A tyrosine near the end of a helix marked this site on gamma-glutamylcyclotransferase from Methylovulum. On one side of it lay a largely nonpolar helical surface, and on the other a set of loops rich in glutamate. The binder was a 71-residue minibinder with three helices. All structures and outcomes described here came from computer modelling, and none was tested in the laboratory.

Target sequence: MFMSEFLFVYGSLRADSGSPMAQMLAEVAVYQGHAVMSGRLYEVAGYPGAVESADPAETVHGELYRIVDPSVLLAILDQYEECSAEFAAPQEYIRKRLTVRLAGGSLLRAWCYVYQWEVEGLQRIVSGDYLGYR

Starting binder: MRRYYSPEFRGALRFVILIAVAPDLSYEEREERLERAIRYIKEQYPNNEELTRTLDRILEAFRSVIEEKER

Predicted structure:
Amino acid sequence: MFMSEFLFVYGSLRADSGSPMAQMLAEVAVYQGHAVMSGRLYEVAGYPGAVESADPAETVHGELYRIVDPSVLLAILDQYEECSAEFAAPQEYIRKRLTVRLAGGSLLRAWCYVYQWEVEGLQRIVSGDYLGYR
Amino acid sequence: MRRYYSPEFRGALRFVILIAVAPDLSYEEREERLERAIRYIKEQYPNNEELTRTLDRILEAFRSVIEEKER
Repeated sequence: MFMSEFLFVYGSLRADSGSPMAQMLAEVAVYQGHAVMSGRLYEVAGYPGAVESADPAETVHGELYRIVDPSVLLAILDQYEECSAEFAAPQEYIRKRLTVRLAGGSLLRAWCYVYQWEVEGLQRIVSGDYLGYR
Repeated sequence: MRRYYSPEFRGALRFVILIAVAPDLSYEEREERLERAIRYIKEQYPNNEELTRTLDRILEAFRSVIEEKER
């Protein structure tokens, strides 16, 4: 069965960041709106890492895109995020599907680069919103 | 440990991604343009080993995806 694939972004790929990578994403995917995931956001080393959380008070803000050519784009983004098989385990990020919520309340399954390394000692971004933190 | 990316690195990545997912081009046309773009970028930044290795991995990843789609 063929289904639409979505990408949730919470760091430098966000539309409001003004970065070349955000500009690229807007050209190759279809912006769906602001969304949140259940998680905690951390400052890693000039870039953010999000981990999942079961606590309903904990959210990470981001943006949702529908991917036009998911096989090609995700394979390339995996190289950018160093998430493919040639990189040593455990990789800093893992690409996995998770549930995100749009502003209208819709729930969607989206790909996300989730942080895998230990977060103890990292500064938590309590707002869950990386663009306001920078 | 995530690599630090310069503005030049990010611009190069944007350029090659736009080619790789160009909806108006066949996969063969995309591959040809990717090869040329990557060669050009390597010539402009010959001392940037991180960029060179990443671009090589991107071309290989693209080829692998195309091969799987042709199966």

At the start, the binder's Y5 and L13 rested against that tyrosine, the target's Y80. The binder's first helix covered target M21, M24, V28 and I76, its third ran along V72, A75 and Q79, and its N-terminal loop reached toward E81, E82 and E92. Each mutant was made from the baseline, the best design up to that point, and compared with it.

The first mutant, R14→A + E50→K, was a better predicted binder and became the baseline. In the first helix, R14 had formed a salt bridge with target E27; alanine gave that up, kept the contact with target M24 and added P20. In the third helix, E50 had sat near the like charge of target E82, and lysine turned that into a salt bridge. Relief of repulsion was a plausible cause, though the replacements were not tested separately.

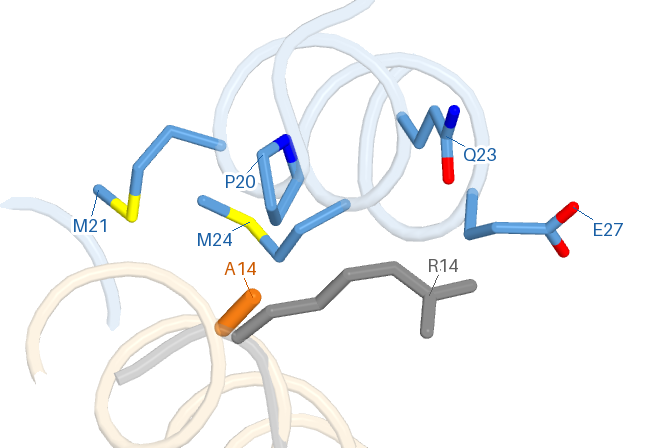
R14→A beside target P20, M21, M24 and E27, with the old side chain gray, the new one orange and target residues blue. The close-ups each come from a single predicted structure, whose polar contacts are dashed; the discussion ignores those that don't recur across predictions.

Y4→F + R10→L + R30→K + F62→M gave a far poorer predicted binder. Leucine at 10 made fuller contact with target P20, M21 and Y80, while position 4 stayed marginal. However, the shorter lysine at 30 lost the salt bridge to target D69, and methionine at 62 only grazed target V72, where the phenylalanine ring had rested. Those losses at the far end of the site may have outweighed the new nonpolar contact.

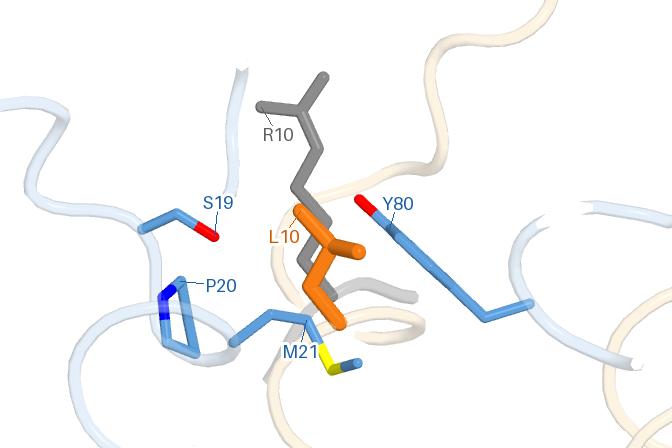
R10→L with target S19, P20, M21 and Y80.

Predicted binding also fell sharply with R2→E + R3→K + Y4→N + L13→K. The loop arginines had paired with target E82 and E92, and neither new residue kept those bridges; N4 merely brushed target Y80. Lysine at 13 reached target E81 but left M21. An acid facing acidic loops and a charge in a nonpolar patch were both plausible liabilities.

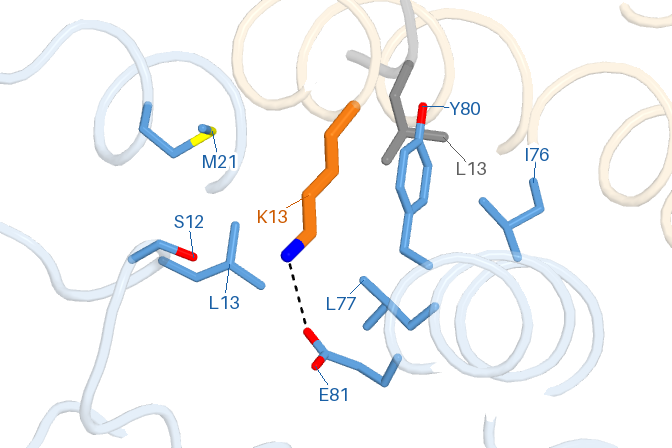
L13→K among target M21, I76, Y80 and E81.

M1→F + R2→K + R3→G + R10→E left predicted binding about the same, and the baseline stayed. Phenylalanine moved position 1 from target Y47 to V9, L13, E81 and Y113, and E10 lay against target P20 and M21. Glycine lost the salt bridges of R3, but K2 now paired with both target E82 and E92. One well-placed positive charge may have been enough for this loop.

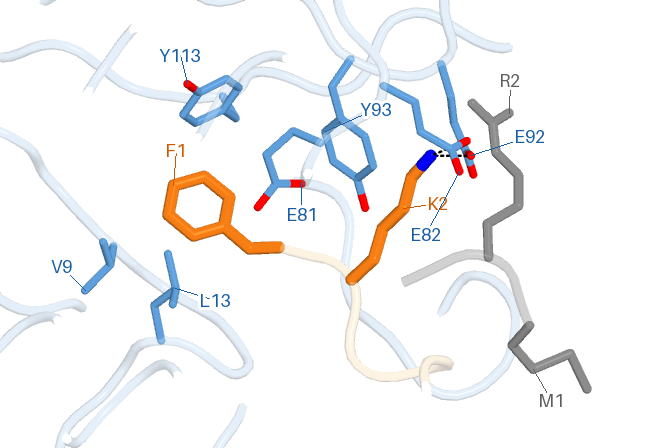
M1→F and R2→K with target V9, L13, E82, E92 and Y113, the old binder laid onto the new pose.

The mutant R2→W + V65→S was a much poorer predicted binder. Tryptophan traded the salt bridge with target E92 for contact with Y80. In the third helix, serine still touched target V72 but lost S71, and the binder's K69 lost its hydrogen bond to that same serine. Either the missing charge or the smaller, more polar side chain at 65 could have been responsible.

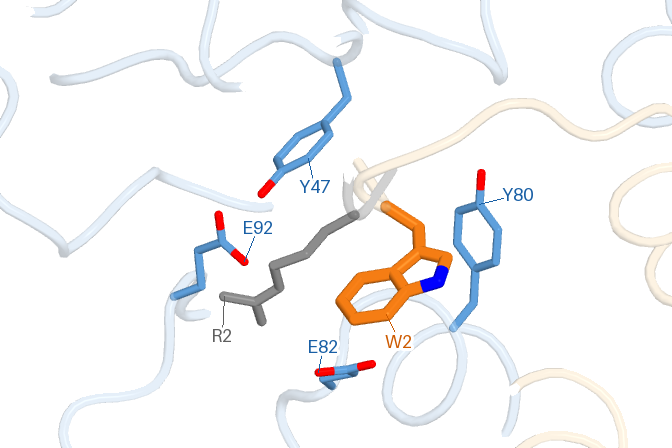
R2→W with target Y47, Y80, E82 and E92, the old binder laid onto the new pose.

With P7→V, the prediction hardly moved. Neither residue, early in the first helix, made steady contact with the target. Elsewhere the binder's R57 gained a salt bridge to target E86 and its A61 lost touch with A75, to no evident net effect.

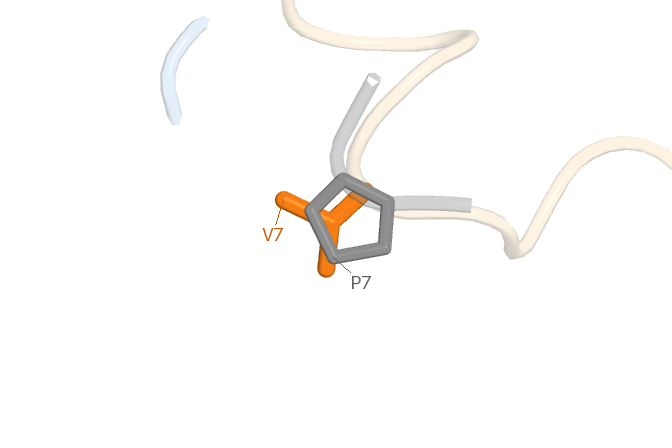
P7→V, with no target residue close enough to be drawn.

M1→Q was neither a better nor a poorer predicted binder. Methionine had leaned on target Y47, whereas glutamine lay against V9 and Y10 and hydrogen-bonded to the backbone of Y10 and G11. An amide suits exposed backbone, but these bonds may only have made up for the lost contact and the cost of shedding water.

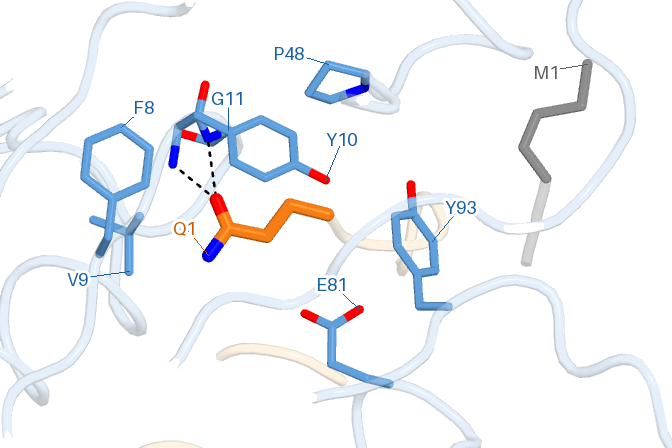
M1→Q with target V9, Y10, G11 and Y93, the old binder laid onto the new pose.

R3→K likewise produced an equivalent predicted binder and was not kept. Lysine left target E82 and E92 for G46 and Y47, while the binder's first two residues picked up other contacts. The loop appeared able to rearrange, and this replacement alone did not reproduce the earlier decline of the mutant that contained it.

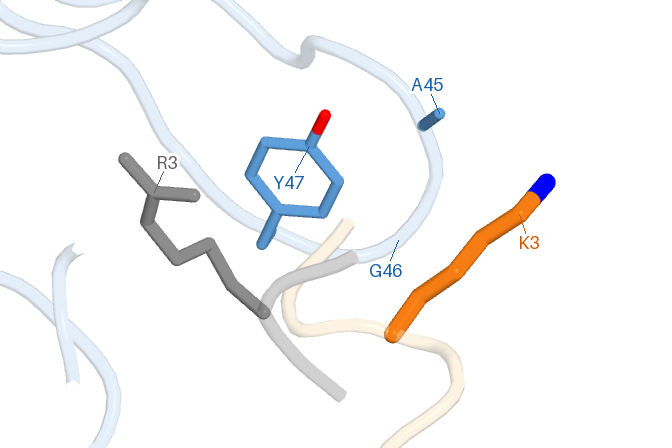
R3→K near target A45, G46 and Y47, the old binder laid onto the new pose.

A better predicted binder came from L13→M, which was carried forward. Both side chains reached from the first helix to target M21 and Y80, so the contacts did not explain the gain. The flexible, unbranched methionine may have fitted more comfortably against the tyrosine ring.

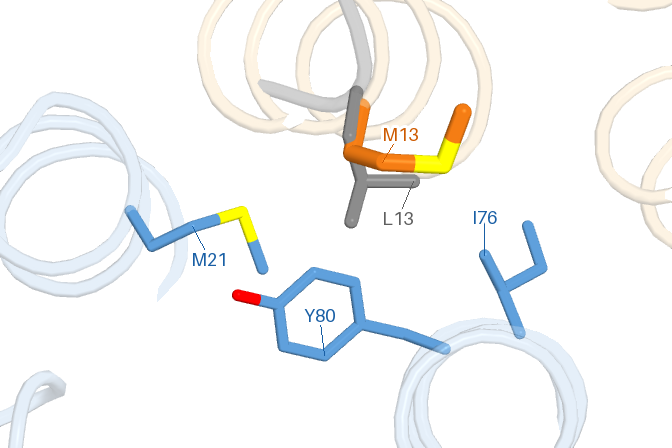
L13→M with target M21, I76 and Y80.

L18→F + V21→F + I58→L + K69→R made a far poorer predicted binder. F18 lost contact with target M24, and L58 with Q79. F21 kept the valine's partners, target V28, V72 and L73, and extended to D69, while R69 bonded to target D69 and S71. The binder's M13 also parted from target M21, so the bulky rings may have propped the first helix away from the surface.

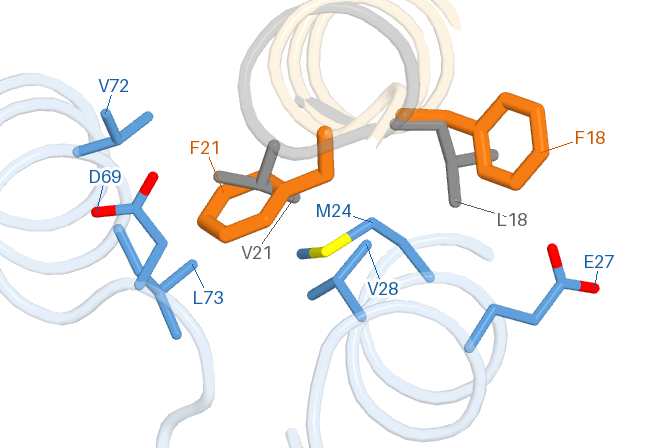
V21→F and L18→F against target M24, E27, V28, V72 and L73.

M1→Q + R10→Q + Y45→N + I58→A yielded a better predicted binder and became the new baseline. Position 1, without a steady partner in the preceding baseline, now hydrogen-bonded to the backbone of target F8, Y10 and G11. Q10 settled against target P20 and M21, which arginine had only skimmed. Position 45 stayed clear of the target, and alanine at 58 drew back from target I76 and Q79. No single replacement could be credited, particularly as M1→Q alone had been neutral earlier.

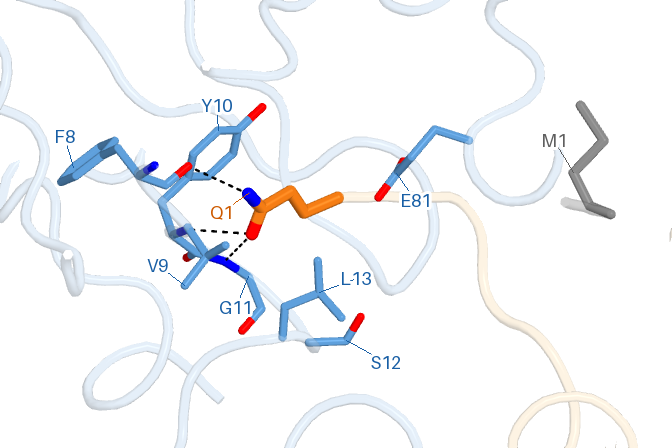
M1→Q with target F8, V9, Y10 and G11, the old binder laid onto the new pose.

K50→R made no appreciable difference to predicted binding. Arginine formed the same salt bridge with target E82 as lysine, so the shape of the charged group seemed unimportant here, and lysine remained.

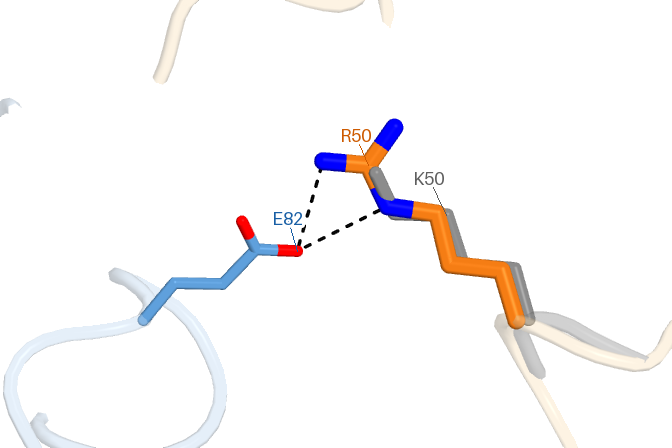
K50→R beside target E82.

The single replacement A58→K resulted in a far poorer predicted binder. Where alanine had made only glancing contact, lysine pressed against target I76 and hydrogen-bonded to Q79. Meanwhile the binder's R57 no longer lay against target Q79 and F87, and K50 lost its bridge to E82. Since this position had accommodated both isoleucine and alanine, the likely problem was a long, charged side chain beside a nonpolar surface, disturbing its neighbours.

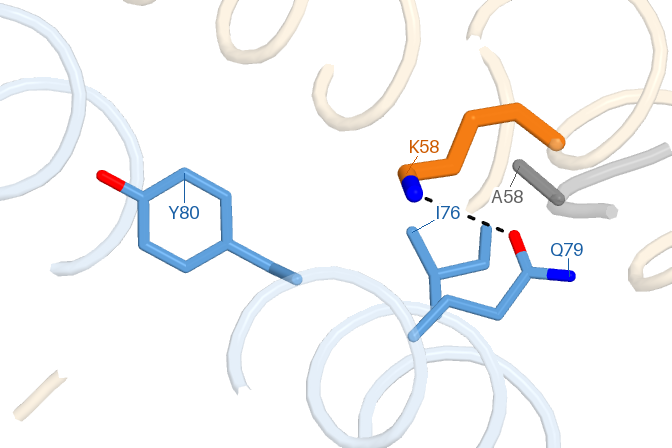
A58→K with target I76, Q79 and Y80.

Y4→F + F9→H + A20→L + R57→H was a much poorer predicted binder as well. Position 4 remained peripheral. Histidine at 9 lost the phenylalanine's contact with target Y80, and histidine at 57 scarcely reached the target, whereas arginine had hydrogen-bonded to Q79 and stretched along E86 and F87. L20 gained target V72 and I76, but the binder's V21 lost V72, suggesting crowding. Any of those three replacements could have contributed.

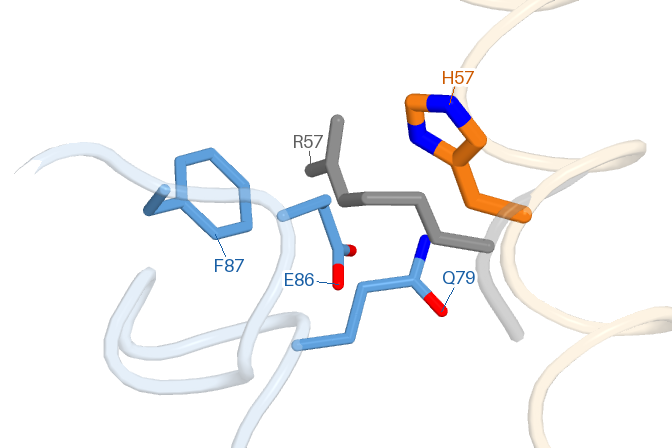
R57→H with target Q79, E86 and F87.

After K50→A, predicted binding was essentially unchanged, and the baseline was retained. Alanine made no steady contact, so the salt bridge to target E82 was evidently dispensable. If position 50 had helped in the first mutant, it probably did so by removing the glutamate more than by adding a positive charge.

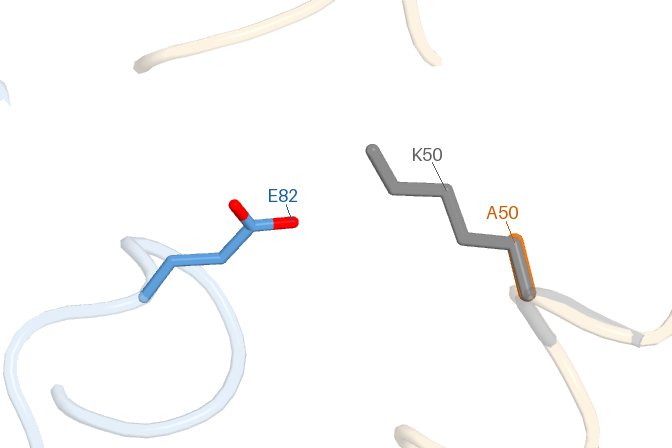
K50→A near target E82.

Q1→L + R3→W + F9→W + R57→D led to a far poorer predicted binder. Leucine lost the glutamine's hydrogen bonds to the target backbone, W3 lost the bridges to target E82 and E92, and W9 kept only a faint contact with target Y80. Aspartate at 57 still touched target Q79 but placed a negative charge near E86. Because positions 1 and 3 had tolerated other residues, suspicion fell more on 9 and 57, though neither was isolated.

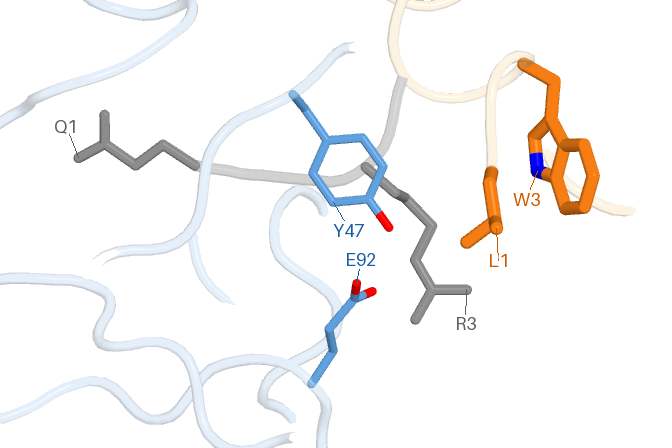
Q1→L and R3→W with target Y47 and E92, the old binder laid onto the new pose.

The best design overall carried M1→Q + R10→Q + L13→M + R14→A + Y45→N + E50→K + I58→A. It was a far better predicted binder than the start, and its interface was modelled with confidence.

Final binder: QRRYYSPEFQGAMAFVILIAVAPDLSYEEREERLERAIRYIKEQNPNNEKLTRTLDRALEAFRSVIEEKER

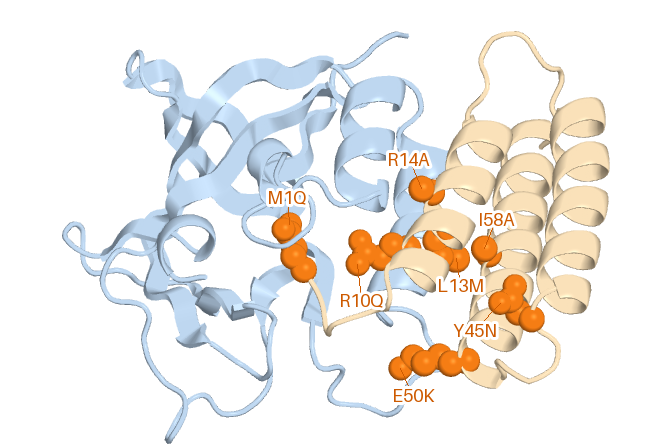
The final complex, with the target pale blue, the binder pale orange and side chains that differ from the start as orange spheres.

Overall, the predictions favored a close nonpolar fit along the target's helices. Target Y80 was flanked by the binder's Y5, F9 and M13, with methionine preferred to leucine at 13. The binder's A14, I17, L18 and V21 covered the stretch from target P20 to V28, and its A61, F62 and V65 lay along S71, V72 and A75. Position 58 suited an uncharged side chain, and alanine was enough.

Around that core, the favored designs met the target's acids with positive charge: arginine or lysine at binder position 2 for E82 and E92, R57 along Q79, E86 and F87, and R30 for D69. Positions 1, 3, 7 and 50 allowed some variety. The clearest thing to avoid was lysine at 58. Acids at 2 or 57, lysine at 13, larger side chains at 18, 20 or 21, and replacements of F9, F62 or V65 also accompanied much poorer predicted binding, but only in combined mutants, so those warnings were less certain.